# Tuning a nanobody against a helical face of a HEPN domain protein

The surface this nanobody covers is mostly helical, with small and nonpolar side chains lying among charged ones. It belongs to a HEPN domain-containing protein from an unclassified Thermoproteus. All structures and binding outcomes here come from computation, not experiment.

Target: MEGKRKEKRKIALEILDEADKIMEMAKMLADEDDPFARHGLYAFMDAEMKILRTLVHDLVFPRNNSPFSLL

Starting nanobody: EVQLVESGGGLVQPGGSLRLSCAASGSIFSTSNLAWYRQAPGKGRELVAGITPGGVTIYADSVKGRFTISRDNAKNTLYLQMNSLRPEDTAVYYCAFLDLNDVTPLYRRYWGQGTLVTVSS

This is the structural model for those sequences.
Amino acid sequence: MEGKRKEKRKIALEILDEADKIMEMAKMLADEDDPFARHGLYAFMDAEMKILRTLVHDLVFPRNNSPFSLL
Amino acid sequence: EVQLVESGGGLVQPGGSLRLSCAASGSIFSTSNLAWYRQAPGKGRELVAGITPGGVTIYADSVKGRFTISRDNAKNTLYLQMNSLRPEDTAVYYCAFLDLNDVTPLYRRYWGQGTLVTVSS
């Protein structure tokens, strides 16, 4: 049980780290006037939000190393 | 399995230049967002530069005009050209992949081990 709780805490810290990255990119986007750079920032923010969602999912529904987890 | 190996760090005087490389293994390099992060002692990792699969780049304000990110999909290698280096650029530099491949349902960031850049007179 200690190992499972430690893994959940690690995922929760990764969620906080992802949120910080999104906030950093939002600040960059607020100051960016070049349309191509704004698109690049959007693409990176979108990727960070997807990673965040995956981490939240893993915190709620921990994955095993089962070969069937990808089906 | 994705493995990332950074290289090219070292000691350099202020105003100097370094070129960092990140060699990647695995098939997802060309479809991922790629980035360089850095971490100074006692601080969190901060974004330095990023590049999309389509070649669009982003930069932190602190490095704009001095650093250039690029990628070579044929060599699975990410680069960071760092010019006009300053003491505040001293950090461990990490490359990172943000996997956007729709074939898997999971989106992950992969980190390298880091390469140390020290800018000191």

Residues are numbered sequentially along each chain, not by an antibody scheme. Every mutation is in the binder, and each trial is compared with the parent sequence, the best design so far. The starting nanobody cannot be placed reliably on the target.

## CDR1 and CDR2 near the target's F44

Put simply, N33->L is predicted to make this binder stick more tightly. A defined pose emerges, with L33 of CDR1 resting against the target's A43 and F44. This nonpolar patch plausibly suits leucine better than a polar amide. L33 joins the parent sequence.

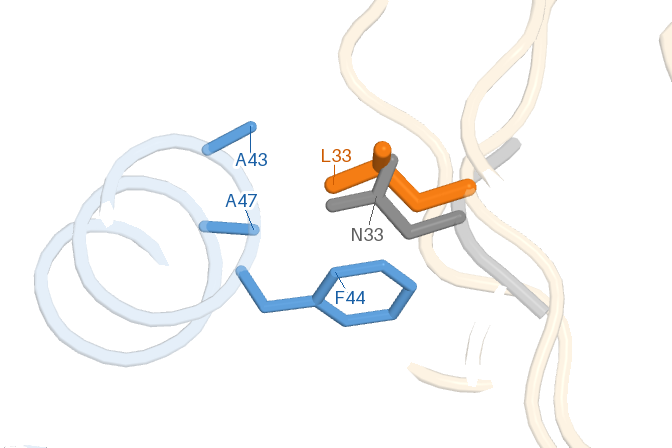
N33->L beside the target's A43, F44 and A47, with the old side chain gray, the new one orange and target residues blue. In every panel, a dashed line is a polar contact in that particular model; the discussion ignores those that don't recur across predictions.

Per the model, I51->N probably leaves recognition of the target intact. Either side chain at this CDR2 position only grazes the target's F44, so little is at stake. The binder keeps I51.

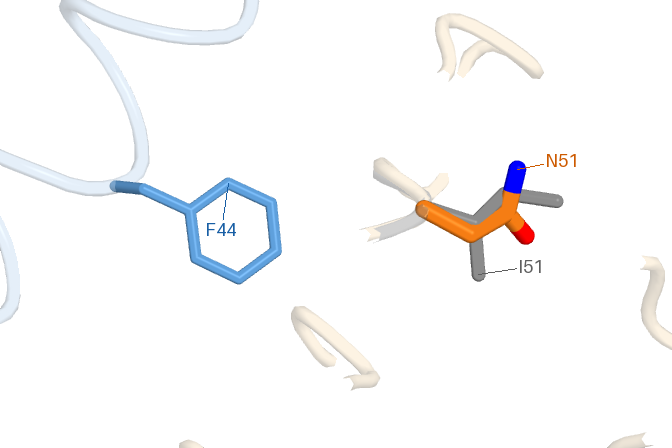
I51->N near the target's F44.

## CDR3 and the charged rim

One would expect the R109->L variant to bind far more weakly than the parent sequence. In CDR3, R109 forms salt bridges with the target's E18 and E48 and lies against its K21 and I51, despite sharing K21's charge. Leucine cannot pair with the glutamates, which may be why no reliable pose remains. R109 stays.

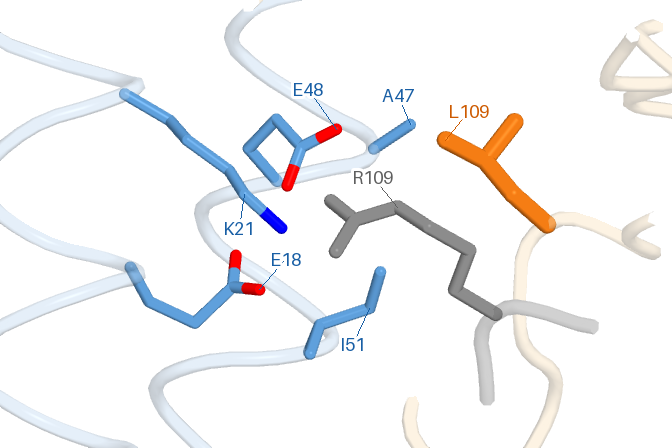
R109->L with the target's E18, K21, A47, E48 and I51.

For this binder, Y59->F/P105->A/Y107->F/R109->K is predicted to hinder binding severely. Y59 in CDR2 and P105 in CDR3 only skim the target, but Y107 lies against the target's K50 and I51 and makes a backbone hydrogen bond to its T54, while R109 supplies salt bridges. Conservative as the swaps look, the pose becomes uncertain. None can be blamed alone, and none is kept.

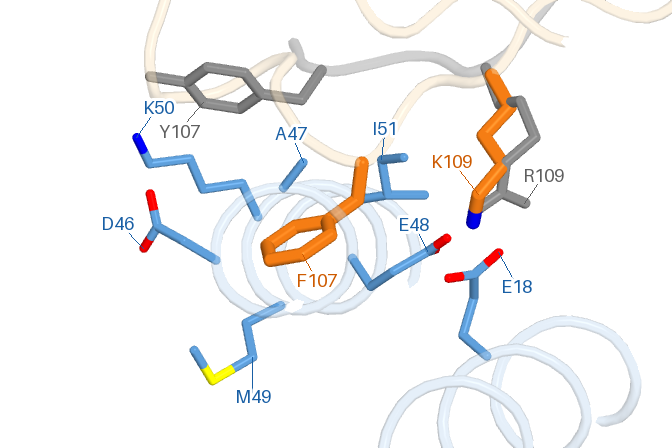
R109->K and Y107->F, laid onto the earlier design's pose, with target residues including E18, E48, K50 and I51.

R109->H leaves the nanobody about as good a binder in the model. Histidine gives up the salt bridges but hydrogen-bonds to the target's E48 and still meets its K21 and I51. Set beside the leucine result, this suggests that a polar partner for E48 matters more than a full charge. The parent sequence retains R109.

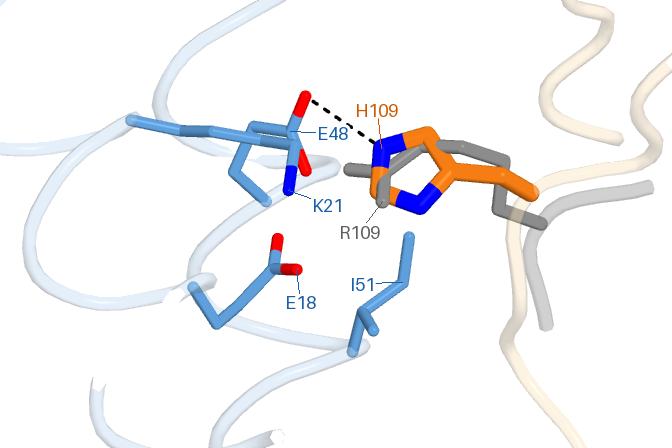
R109->H with the target's E18, K21, E48 and I51.

## CDR2 and the target's F36 to F44 stretch

In our computational screen, V56->N is predicted to strengthen binding. Valine only brushes the target's F36 and G40, whereas asparagine hydrogen-bonds to the F36 backbone and settles against H39. An amide can satisfy a backbone group as valine cannot, which likely explains the gain. N56 is carried forward.

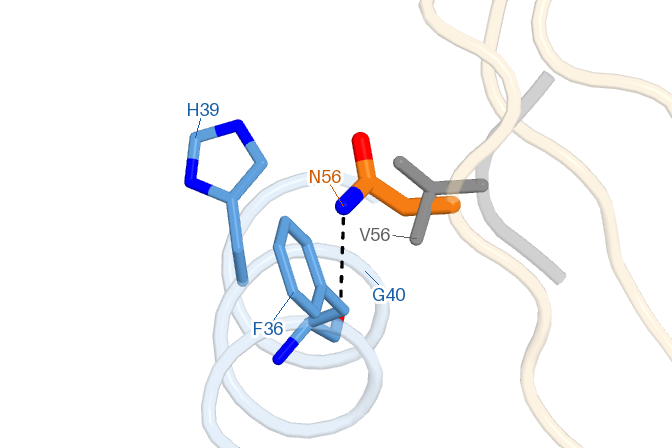
V56->N with the target's F36, H39 and G40.

Put simply, G50->L is expected to make this binder stick far less tightly. G50 sits just within reach of the target's F44, and with leucine there the complex has no dependable pose. There may be no room for so large a side chain. Glycine stays.

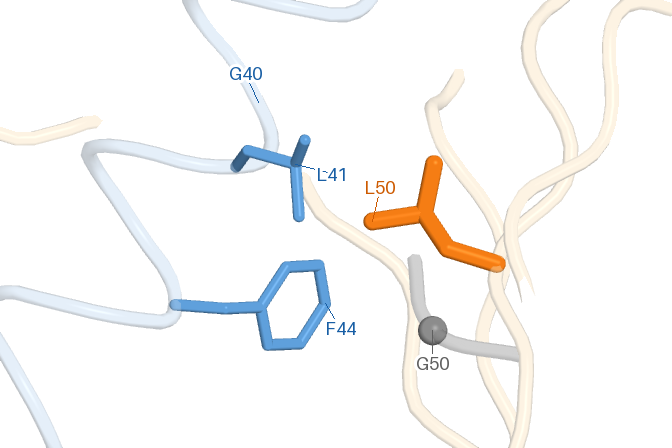
G50->L with the target's G40, L41 and F44.

Per the model, Y59->D probably impairs recognition badly. The pose becomes unreliable, although Y59 has only a glancing contact with the target's M28. The contacts do not explain so large a loss, and Y59 is retained.

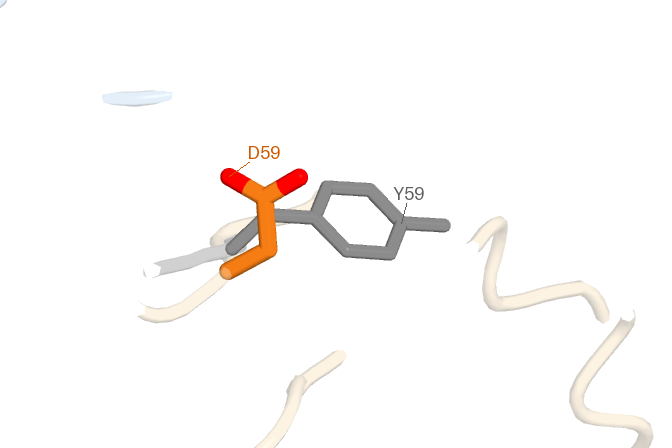
Y59->D, with no target residue close enough to be drawn.

One would expect the I58->V variant to bind more weakly than the parent sequence. Both side chains meet the target's G40, L41 and F44, but valine is a carbon smaller and may fill the space less well. Binder N56 gains contact with the target's F36, while framework L47 loses the target's M28. I58 stays.

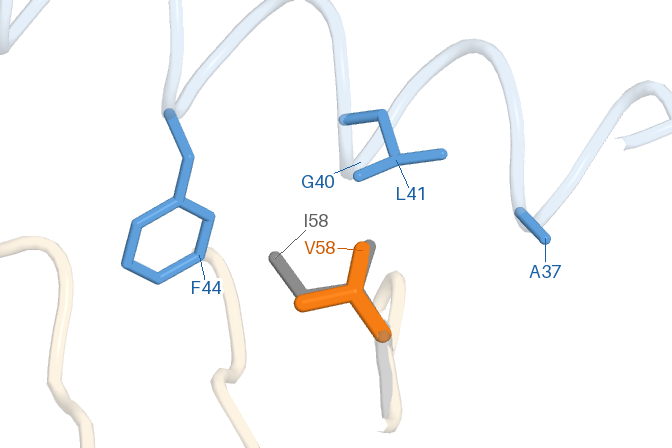
I58->V with the target's A37, G40, L41 and F44.

## CDR3 along the target's A47 to R63

For this binder, L100->V is predicted to help binding. L100 touches the target's A47, and valine reaches its K50 as well. Binder L33, L98 and W111 also gain contact with the target's A47, E48 and K21, respectively, so the shorter side chain may let the surfaces sit closer. V100 enters the parent sequence.

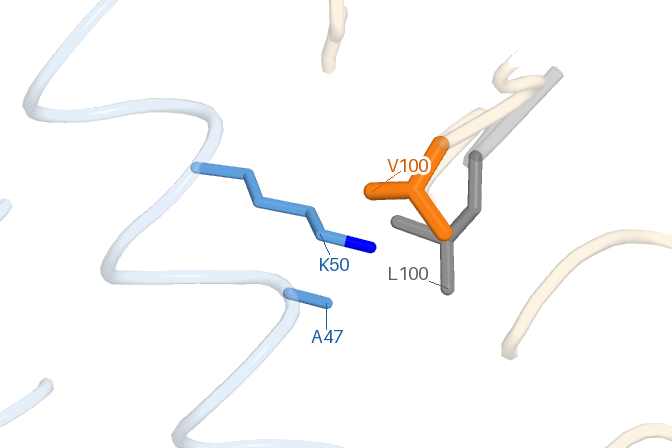
L100->V with the target's A47 and K50.

L34->R/V100->I/Y107->S/R108->F leaves a far weaker predicted binder, with no trustworthy pose. L34 in CDR1 and R108 in CDR3 have only marginal contacts, whereas V100 and Y107 together cover the target's A47, K50 and I51. Losing the tyrosine ring could be costly, but the trial cannot separate the causes. The set is dropped.

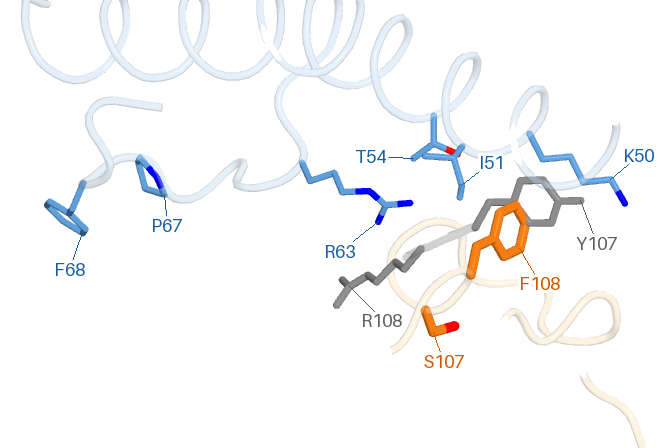
R108->F and Y107->S with target residues including K50, I51, T54 and R63.

In our computational screen, L34->M/P53->L/D102->E/L106->D is predicted to strengthen binding. L106 hardly reaches the target's T54 and R63, but D106 forms a salt bridge with R63. E102 preserves the bridge that D102 made to the target's K50. Position 34 still only grazes the target, and position 53 in CDR2 has no lasting contact either way. Binder T52 gains the target's G40 and A43, and binder L98 gains A47, while V100 loses K50. The new charge pair is an attractive explanation, but no variant isolates it. All four mutations are carried forward.

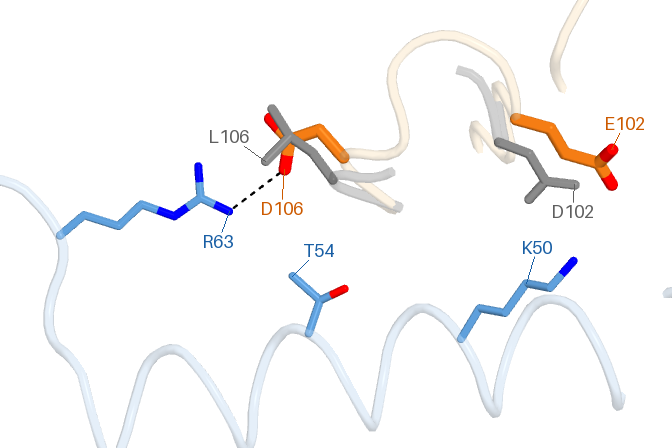
L106->D and D102->E with the target's K50, T54 and R63.

## The CDR loops around the target's A43, F44 and A47

Put simply, L33->I is predicted to make this binder stick less tightly. Leucine spans the target's A43, F44 and A47. Isoleucine misses A43, and binder L98 loses F44. The two are equally large, so branching closer to the backbone seems to fit this patch less well. L33 stays.

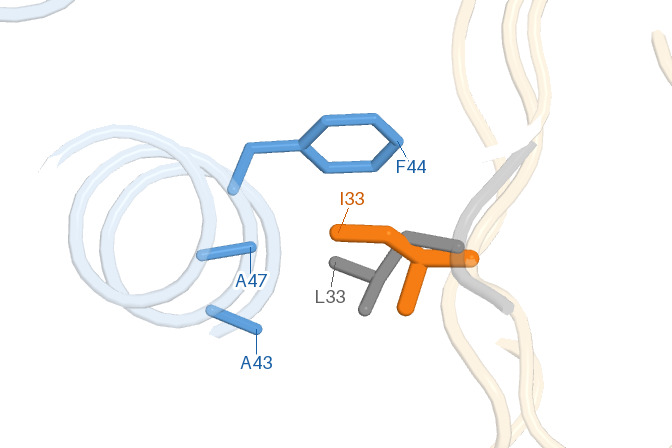
L33->I with the target's A43, F44 and A47.

Per the model, M34->F probably impairs recognition. Both residues make only slight contact with the target's F44, so the contacts offer no explanation. M34 is kept.

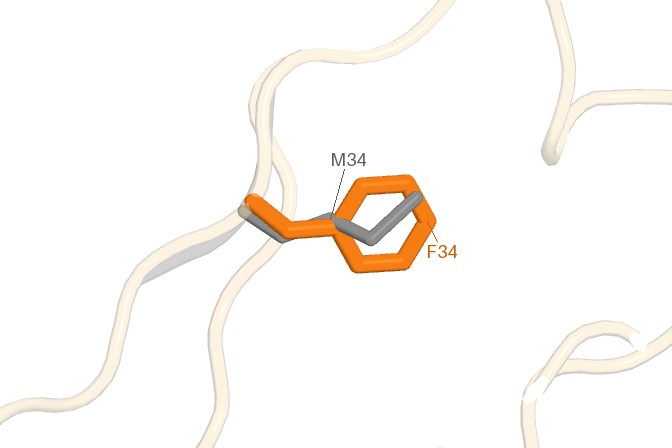
M34->F, with no target residue close enough to be drawn.

One would expect the L98->Q variant to bind more weakly than the parent sequence. L98 in CDR3 lies across the target's F44, A47, E48 and I51, of which glutamine keeps only I51. Binder R109 gains contact with that I51, but L33 and V100 lose the target's A47, and T52 loses its A43. A polar amide apparently loosens the whole nonpolar cluster. L98 stays.

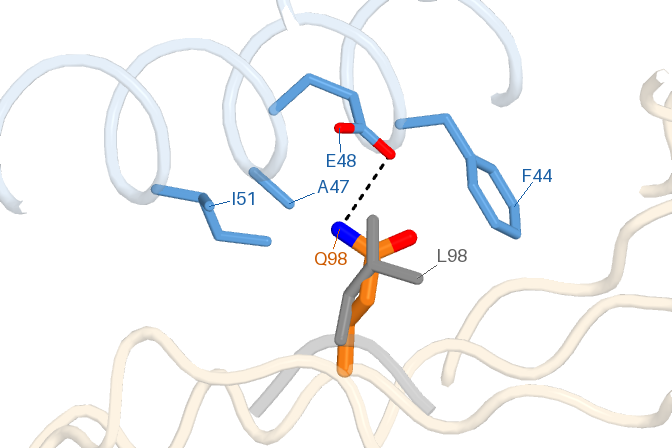
L98->Q with the target's F44, A47, E48 and I51.

For this binder, G50->L, now tried on the updated parent sequence, is predicted to hinder binding severely. Leucine meets the target's L41 and F44, but the pose shifts. Framework Y37 leaves the target's K21 for its M25 and F44 and a hydrogen bond to E48, while binder L33 loses the target's A43 and A47. The added bulk seems to displace the nanobody, so new contacts need not mean a better fit. G50 remains.

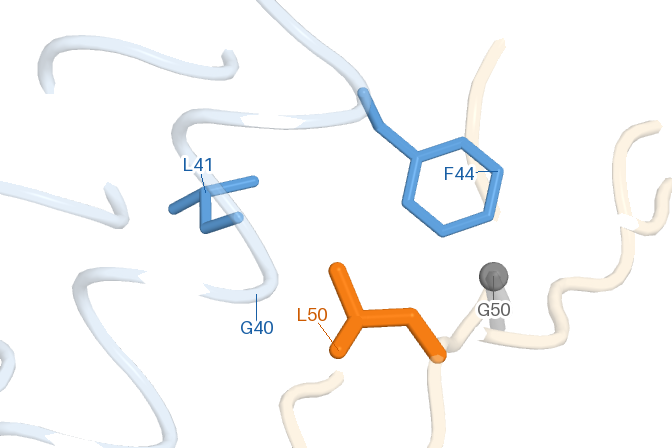
G50->L with the target's G40, L41 and F44.

L33->N/N56->V/L98->M/P105->G leaves a weaker predicted binder. Back at their starting identities, position 33 keeps only the target's F44, and position 56 loses its hydrogen bond to the target's F36. M98 holds the target's F44 and I51 but not A47 or E48, and G105 merely brushes its T54. Binder A35 and T52 also lose contacts. The result agrees with the earlier trials at 33 and 56, though the blame cannot be apportioned. The set is dropped.

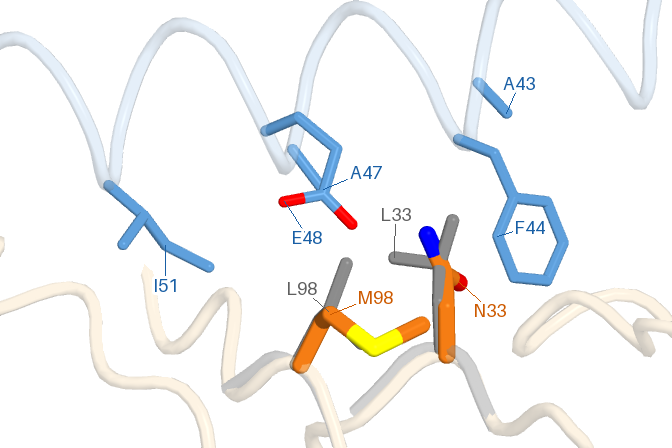
L98->M and L33->N with the target's A43, F44, A47, E48 and I51.

## The whole interface

The best design carries N33->L/L34->M/P53->L/V56->N/L100->V/D102->E/L106->D. It is predicted to bind far better than the start, with moderate confidence in the modelled interface.

Final nanobody: EVQLVESGGGLVQPGGSLRLSCAASGSIFSTSLMAWYRQAPGKGRELVAGITLGGNTIYADSVKGRFTISRDNAKNTLYLQMNSLRPEDTAVYYCAFLDVNEVTPDYRRYWGQGTLVTVSS

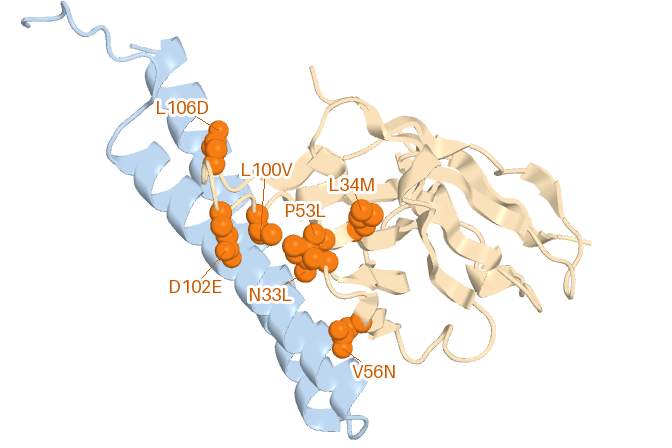
The final complex, with the target pale blue, the binder pale orange and side chains that differ from the start as orange spheres.

The predictions favor closely fitted nonpolar side chains over the target's G40, L41, A43, F44 and A47: leucine at binder positions 33 and 98, isoleucine at 58 and the compact valine at 100. Glycine at 50 appears to leave necessary room.

Around that core, they favor polar partners: N56 for the target's F36 backbone, and arginine or histidine at 109 for its E48. The best design also pairs E102, D106 and framework K64 with the target's K50, R63 and E32, and rests Y107 against its K50 and I51, though none of these is tested alone.

The predictions disfavor leucine at 50 or 109, a polar amide at 33 or 98, isoleucine at 33 and valine at 58. They also disfavor aspartate at 59 and phenylalanine at 34, a reminder that positions with little target contact are not always free to change.